# Fitting a helical minibinder to a DUF503 surface

A surface that mixes charged side chains with exposed aromatic and aliphatic groups poses a problem of balance. A binder gains by covering the nonpolar groups, but each polar group it shields from water needs a new partner. The site considered here, on a DUF503 domain-containing protein from an Omnitrophica bacterium, spread such a mixture over helix, strands and loops.

Target sequence: MFIGYLKVDIYIPYCHSLKEKRQIIARIKERLRNKFNVSVAEKPSDKWQRSELSFVCVNYTKSCLDEIMLKIEEYIRFHNDLHILDTQKEIL

Starting minibinder, 89 residues: MTLRMLIHQVEMYARYLARRPDPISRDAGRRLLRLVAELKRARSRREIAARLAEVIEVLAEYKRESGGEHAELIDVLVRQSAKMAARYQ

This is the structural model for those sequences.
């Protein structure tokens, strides 16, 4: 059994308040949970144009974890007009 | 990162710039959108690499002209474009 960990730093250039950021991020988290079998959390922060999301998933094959993490990254990049500034991936 | 993902990220930033009230941002945005369209139609590796080099130039110019607005995002897009261009050279 393997554990996949993915961390993404997100930038939202047109976001102008913490309330707006919270709404955007909450929707993304819900959509990602519905589409992928993952646990997702946002790091607490008062920066409204930035968000750090962490994802965890389990699988019996490393290649499936790699594929899931790539698809999560694609989903974020192609939906909600977000920019990923950085990613960190690990398989444990 | 795939070429398709990079093109989309550049396009989204370009659309944001093209709608800003200042002419420097709008000009950079429109130039980037033209390059995005050319990248989507590109038929050769050499053409892709050339267009990505132009994307880098536009982003670097905008960073200087805007006094460093969005510098961190621009640096990320420039690095990603350079890596992709090297793959296609």
């Amino acid at each position: 059994m393997f554990i996949g960990y993915l961390k993404v730093d997100i930038y939202i250039p047109y976001c102008h308040s913490l309330k707006e950021k919270r709404q955007i991020i909450a929707r993304i988290k819900e959509r990602l949970r519905n589409k992928f079998n993952v646990s997702v959390a946002e790091k607490p922060s008062d920066k409204w144009q930035r968000s750090e999301l962490s994802f965890v998933c389990v699988n019996y094959t490393k290649s499936c974890l790699d594929e899931i993490m790539l698809k999560i990254e694609e989903y974020i990049r192609f939906h909600n007009d977000l920019h990923i500034l950085d990613t960190q991936k690990e398989i444990l | 990162m795939t070429l398709r993902m990079l093109i989309h990220q550049v396009e989204m930033y370009a659309r944001y710039l093209a709608r800003r009230p200042d002419p420097i941002s709008r000009d950079a945005g429109r130039r980037l959108l033209r390059l995005v369209a050319e990248l989507k139609r590109a038929r050769s590796r050499r053409e892709i690499a050339a267009r990505l080099a132009e994307v880098i130039e536009v982003l670097a110019e905008y960073k200087r002209e805007s006094g460093g607005e969005h510098a961190e995002l621009i640096d990320v897009l420039v690095r990603q474009s350079a890596k992709m261009a090297a793959r296609y050279q």

Nothing was measured in the laboratory; all structures and effects on binding were computed predictions.

Initially, the binder's first helix lay against target Glu74, Arg77, Phe78 and the stretch from Asp81 to His83, while its fourth helix met target Tyr11, Arg50, His83 and Leu85. Each design was made from, and compared with, the best one so far, called the reference.

## 1. Gln9Arg

Gln9Arg made predicted binding weaker and was not kept. From helix 1, binder Gln9 had hydrogen-bonded to target His83 and to the backbone of target Arg77 and Leu82. The variant could not be placed reliably, but arginine, being longer, cationic and a poor acceptor, probably could not reproduce that network.

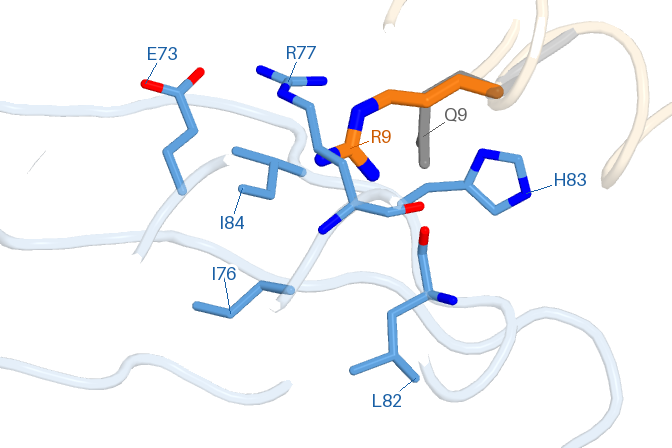
Gln9Arg is overlaid on the reference pose near target Arg77, Leu82 and His83, with the old side chain gray, the new one orange and target residues blue. Throughout, dashed lines are the polar contacts of just the one model drawn; the discussion ignores those that don't recur across predictions.

## 2. Tyr13Phe+His70Asp+Leu73Glu

The computed effect of Tyr13Phe+His70Asp+Leu73Glu was unfavorable for binding, and the reference stood. Binder Leu73, in helix 4, had nestled against target Tyr11, His83 and Leu85, whereas binder Tyr13 and His70 only grazed target His83 and Tyr11, respectively. A carboxylate in leucine's largely nonpolar niche was a plausible cause, although no dependable complex emerged and the three effects could not be separated.

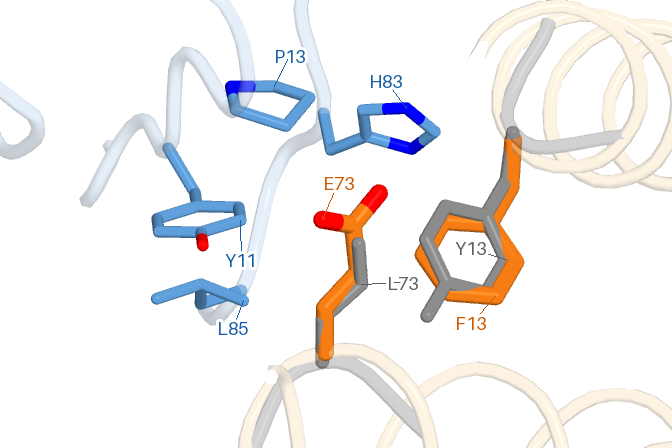
Leu73Glu and Tyr13Phe are overlaid on the reference pose with target Tyr11, Pro13, His83 and Leu85.

## 3. Arg4Lys

For the Arg4Lys variant, the predicted strength of binding stayed about the same, so arginine was retained. Binder Arg4, early in helix 1, had formed a salt bridge with target Glu74 and rested on target Phe78. Lysine lost the bridge but still reached the ring, suggesting that packing mattered more here than the ion pair.

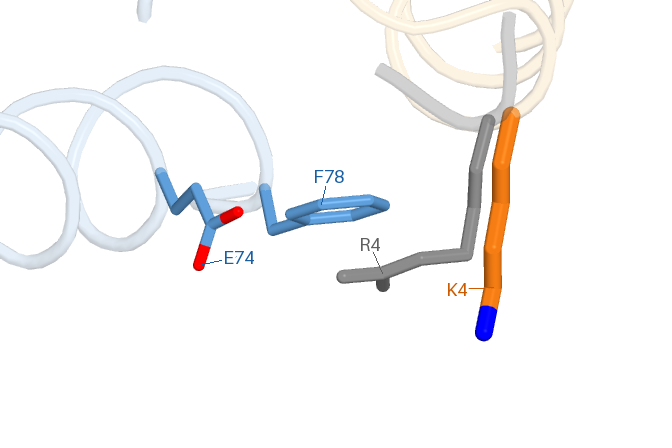
Arg4Lys is shown beside target Glu74 and Phe78.

## 4. His8Arg+Gln80Asn+Ala86Gly

His8Arg+Gln80Asn+Ala86Gly weakened modelled binding and was set aside. Binder His8, in helix 1, had hydrogen-bonded to the backbone of target Arg77 while lying against target Phe78. In helix 4, binder Gln80 only brushed target Arg77 and Ile84, and binder Ala86 had no lasting partner. The variant's position was uncertain; arginine may have spoiled a compact fit, or glycine may have loosened its helix.

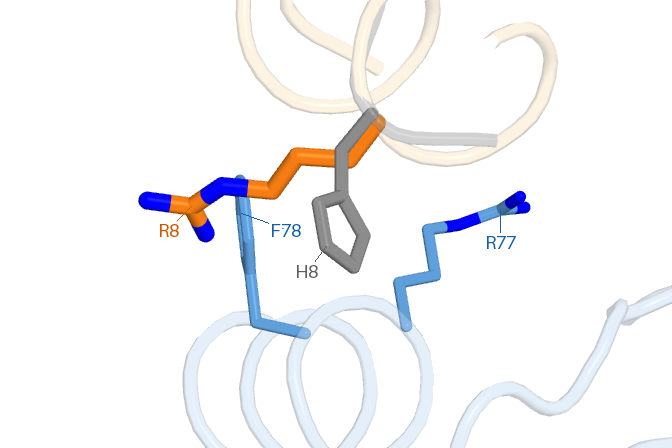
His8Arg is overlaid on the reference pose beside target Arg77 and Phe78.

## 5. Arg4Gly

Arg4Gly had an unfavorable predicted effect on binding and was dropped. Glycine offered no side chain to meet target Glu74 or Phe78, and no clear binding mode was found. Since lysine had given up the salt bridge without evident cost, lost packing on the ring or glycine's low helix propensity was the likelier explanation.

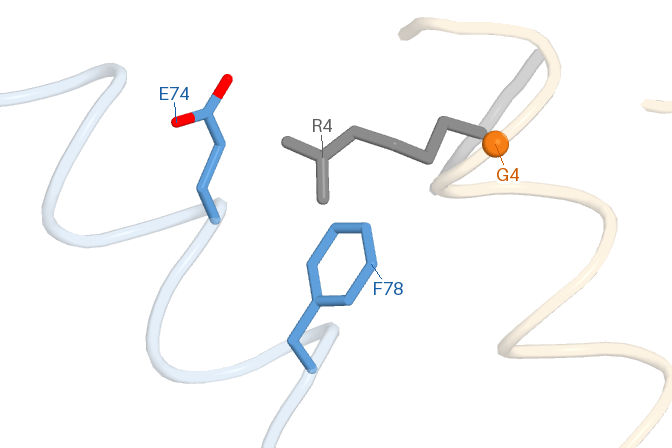
Arg4Gly is shown with target Glu74 and Phe78.

## 6. Met5Glu

For the Met5Glu variant, the predicted strength of binding grew, and it became the reference. Binder Met5, in helix 1, had lain across target Glu74, Arg77 and Phe78. Glutamate kept contact with the latter two and added a salt bridge to target Arg77, which apparently outweighed the nearby negative charge of target Glu74. Elsewhere, binder His70 settled against target Tyr11, and binder Glu72 came near the like-charged target Asp9.

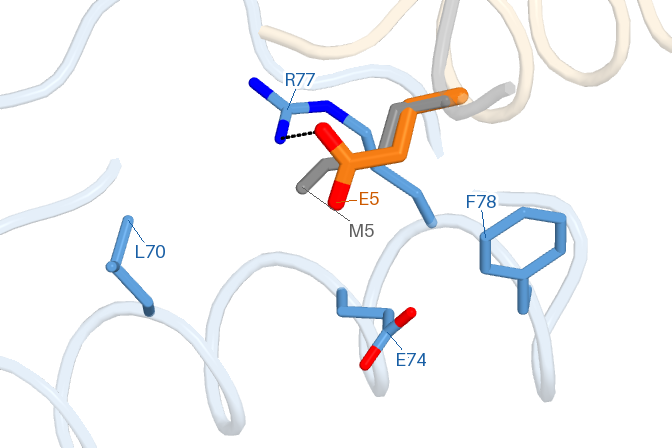
Met5Glu is shown among target Leu70, Glu74, Arg77 and Phe78.

## 7. Arg4Glu+Ser66Gly+Glu72Asp

Arg4Glu+Ser66Gly+Glu72Asp made computed binding weaker, leaving the reference unchanged. The first mutation reversed the charge facing target Glu74, and the last shortened a helix 4 side chain that had paired with target Arg50 and touched target Leu85. Binder Ser66, in helix 3, had no persistent target contact. Repulsion, insufficient reach and a more flexible helix were all possible causes, with no trustworthy structure to distinguish them.

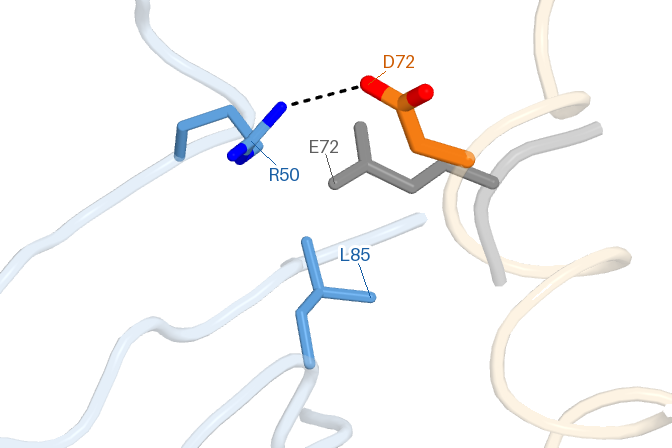
Glu72Asp is shown beside target Arg50 and Leu85.

## 8. Glu5Met+Gln9Leu+Tyr16Met

The predicted effect of Glu5Met+Gln9Leu+Tyr16Met was strongly unfavorable for binding, and the design was discarded. It removed the charge paired with target Arg77, the amide bonded to target Leu82 and His83, and the ring that had rested on target Pro13 and Tyr14. The binder found no definite placement. Helix 1 may have needed polar partners for this surface, but no single mutation could be blamed.

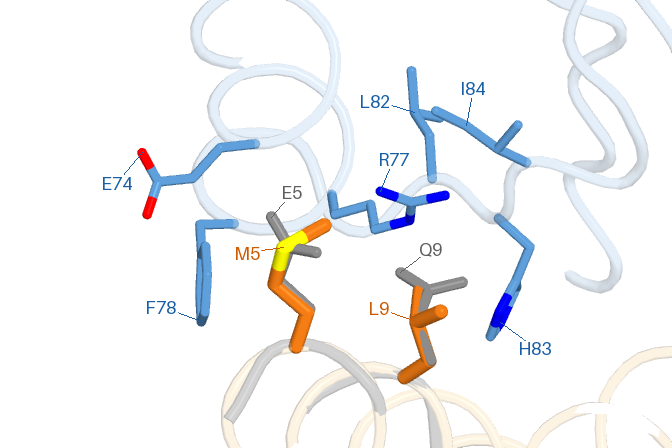
Gln9Leu and Glu5Met are overlaid on the reference pose near target Arg77, Phe78, Leu82 and His83.

## 9. Glu5Ala+Gln9Met+Leu73Gln

For the Glu5Ala+Gln9Met+Leu73Gln variant, the expected strength of binding shrank sharply, and the reference stood. Alanine could not pair with target Arg77, nor could methionine replace the hydrogen bonds to target Leu82 and His83. Meanwhile, a polar amide replaced the leucine beside target Tyr11 and Leu85. Polarity was probably mismatched on both helices, though the modelled complex was too uncertain to confirm this.

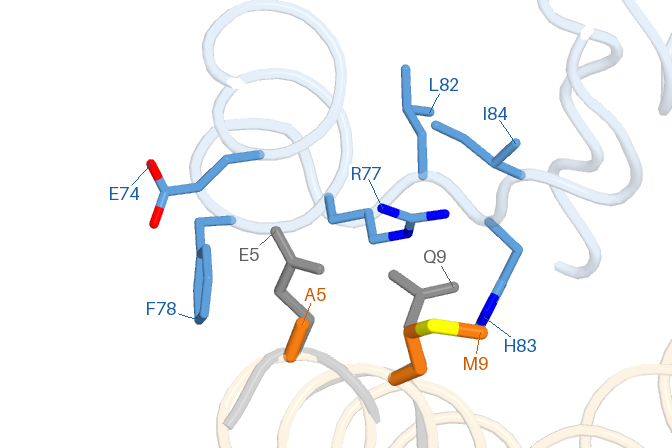
Gln9Met and Glu5Ala are overlaid on the reference pose near target Arg77, Phe78, Leu82 and His83.

## 10. His8Trp

His8Trp made predicted binding much weaker and was rejected. The small imidazole of binder His8 had both bonded to the backbone of target Arg77 and touched target Phe78. Tryptophan gave no reliable arrangement. Although it too is aromatic and can donate a hydrogen bond, its larger ring presumably could not adopt the same geometry.

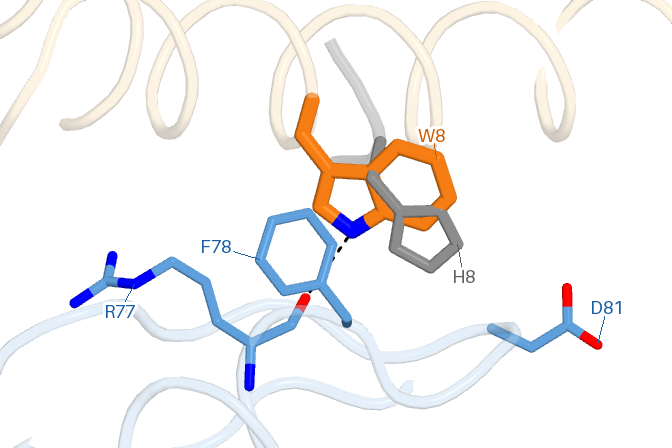
His8Trp is shown with target Arg77, Phe78 and Asp81.

## 11. Gln9His

Gln9His was computed to be strongly unfavorable for binding, and glutamine stayed. In this reference, binder Gln9 leaned on target Arg77 and hydrogen-bonded to target His83 and the backbone of target Leu82. The variant lacked a convincing pose. Histidine holds its polar atoms in a rigid ring, which may have failed to reach those partners in these surroundings.

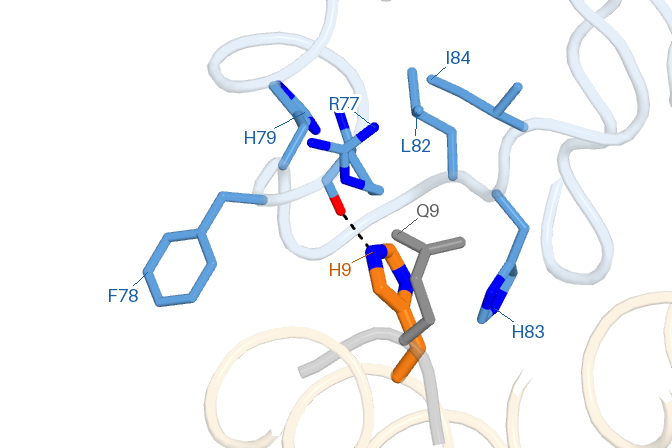
Gln9His is shown among target Arg77, Phe78, Leu82 and His83.

## 12. Glu72Gln

For the Glu72Gln variant, modelled binding strength fell steeply, and the mutation was not kept. Binder Glu72 had formed a salt bridge with target Arg50 and lain against target Leu85. Glutamine preserved the size but removed the charge, and the binder no longer had a well-defined position. Attraction to target Arg50 therefore seemed to outweigh any repulsion from target Asp9.

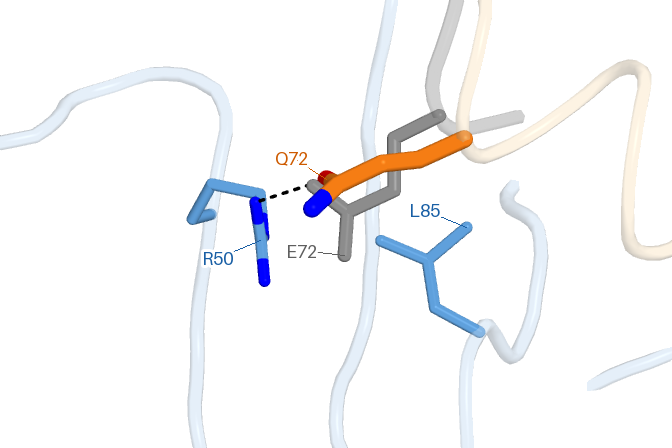
Glu72Gln is shown beside target Arg50 and Leu85.

## 13. Tyr13Phe

Tyr13Phe made predicted binding much stronger and joined Met5Glu in the reference. With or without its hydroxyl, this helix 1 ring only skimmed target His83, so its own contacts did not explain the gain. Elsewhere, His70 in a binder loop acquired a hydrogen bond to target Tyr11 and contact with target Pro13, while binder Glu72 no longer lay close to target Asp9. A subtle reseating of the binder may have been responsible. The same mutation had appeared in design 2, where its companions or the different background may have masked its value.

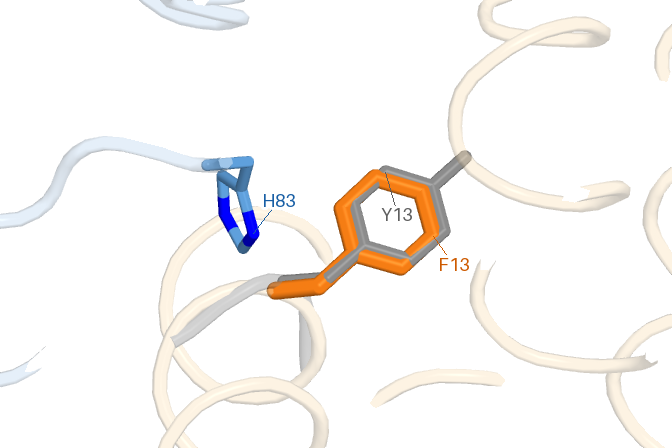
Tyr13Phe is shown beside target His83.

## 14. His8Trp

On the new reference, the computed effect of His8Trp was again strongly unfavorable for binding, and histidine remained. Binder His8 now directed its hydrogen bond to the backbone of target Phe78 while still resting against that residue. Tryptophan yielded no credible complex, reinforcing the inference that a bulky ring fitted poorly so near the target backbone.

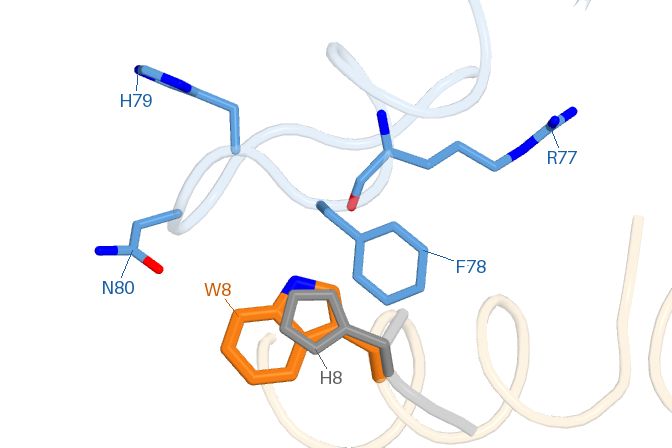
His8Trp is shown with target Arg77, Phe78, His79 and Asn80.

## 15. Gln9His+Met12Leu+Ala14Ser

For the Gln9His+Met12Leu+Ala14Ser variant, the predicted strength of binding grew, and all three helix 1 mutations entered the reference. Binder His9 touched and hydrogen-bonded to target Arg77 and His83, though glutamine's bond to the backbone of target Leu82 was gone. Binder Leu12 covered target Asp81, Leu82 and His83, where methionine had met only the first. Position 14 of the binder made no consistent target contact before or after.

Elsewhere, binder Met1 left target Arg77, and binder Arg4 lost its salt bridge. Binder Glu5 now lay near target Glu73 instead of Glu74, and binder Glu72 added packing against target Arg50.

Gln9His alone had fared very poorly in design 11, so context evidently mattered. The broader packing of binder Leu12 may have compensated, but binder Phe13 and Ser14 were also new since then, and the credit could not be divided.

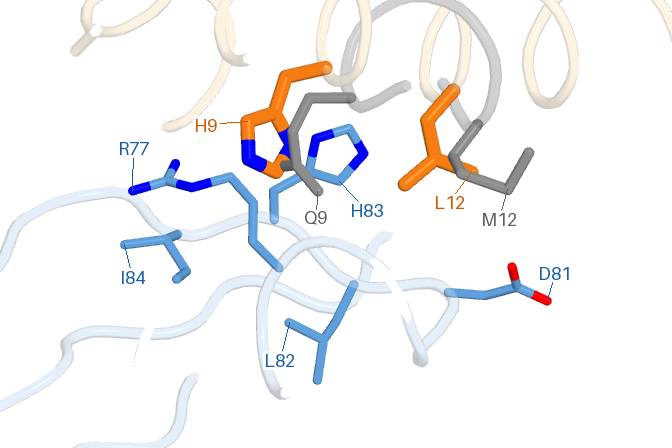
Gln9His and Met12Leu are shown with target Arg77, Asp81, Leu82 and His83.

## 16. His8Phe+Leu12Arg+Leu73Ile

His8Phe+Leu12Arg+Leu73Ile made expected binding far weaker and was discarded. Phenylalanine could not hydrogen-bond to the backbone of target Arg77. Arginine brought length and charge where leucine had fitted against target Asp81, Leu82 and His83, and isoleucine altered the shape presented to target Tyr11, His83 and Leu85. With the variant's placement unresolved, any of these might have contributed.

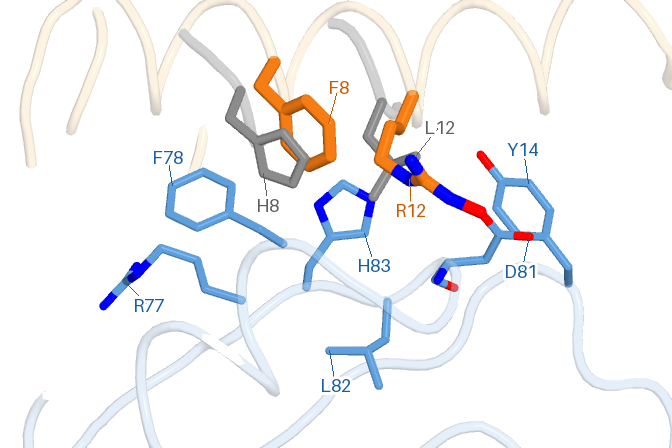
Leu12Arg and His8Phe are shown among target Arg77, Phe78, Asp81, Leu82 and His83.

## 17. His8Arg

His8Arg had a strongly unfavorable predicted effect on binding, and the reference stood. Separated from its companions in design 4, the mutation still gave no dependable pose. A long, cationic side chain probably could not mimic histidine's backbone hydrogen bond and fit against target Phe78, and it may also have been repelled by target Arg77.

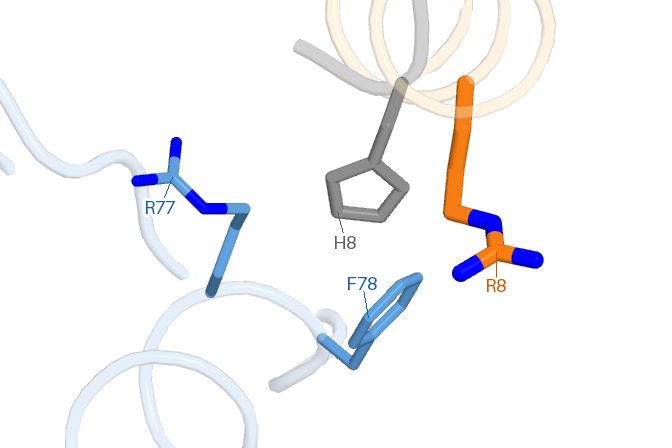
His8Arg is shown beside target Arg77 and Phe78.

## 18. Arg79Val

For the Arg79Val variant, computed binding strength shrank greatly, and the mutation was not kept. Binder Arg79, in helix 4, had made no sustained target contact. Valine met target Ala41 and Ser54, but with the binder in a different pose, so these contacts were not simple additions to the old interface. A new nonpolar patch may have encouraged a poorer arrangement, or β-branching may have disturbed the helix.

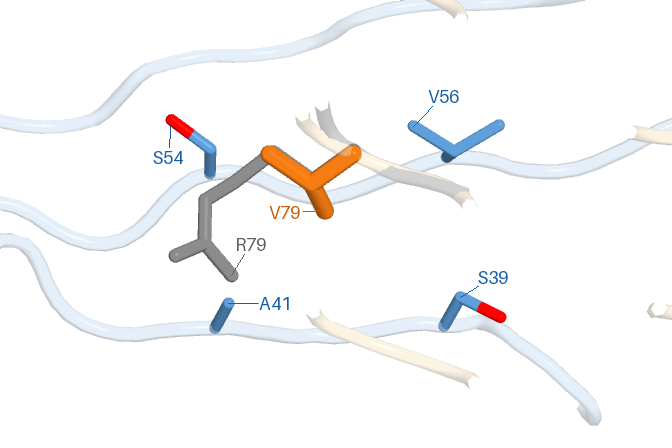
Arg79Val is shown with the old binder overlaid on the new pose, near target Ser39, Ala41, Ser54 and Val56.

## The resulting design and what the target favored

Design 15 was the best overall. It carried Met5Glu+Gln9His+Met12Leu+Tyr13Phe+Ala14Ser, had a confidently modelled interface, and was predicted to bind far better than the starting minibinder.

Final sequence: MTLRELIHHVELFSRYLARRPDPISRDAGRRLLRLVAELKRARSRREIAARLAEVIEVLAEYKRESGGEHAELIDVLVRQSAKMAARYQ

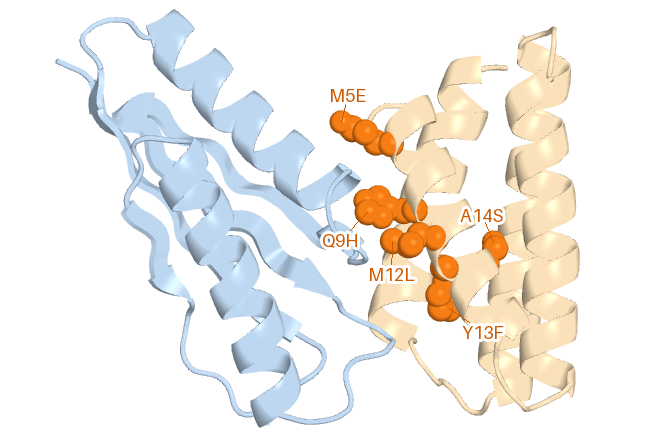
The final complex is shown with the target pale blue, the binder pale orange and side chains that differ from the start as orange spheres.

Along binder helix 1, the predictions favored side chains that combined packing with a specific polar bond. Glutamate at position 5 paired with target Arg77, and histidine at 8 bonded to the target backbone while touching target Phe78. Position 9 called for a hydrogen-bonding partner for target His83: glutamine, or histidine in the company of binder Leu12, Phe13 and Ser14. Position 4 accepted arginine or lysine, both long enough to reach target Phe78. Binder Leu12 and Tyr16 covered target loop residues, though neither was tested alone, and phenylalanine was preferred to tyrosine at binder position 13.

In and just before binder helix 4, the favored arrangement placed a negative charge at 72 against target Arg50, histidine at 70 beside target Tyr11, and the nonpolar Leu73 and Val76 over target Leu85. Of these positions, only 72 was probed by a single mutation.

The predictions argued against giving the binder glycine at 4, tryptophan or arginine at 8, arginine at 9, a neutral amide at 72 or valine at 79. Less firmly, because the evidence came from combined mutations, they also disfavored nonpolar side chains at 9 and polar ones at 73.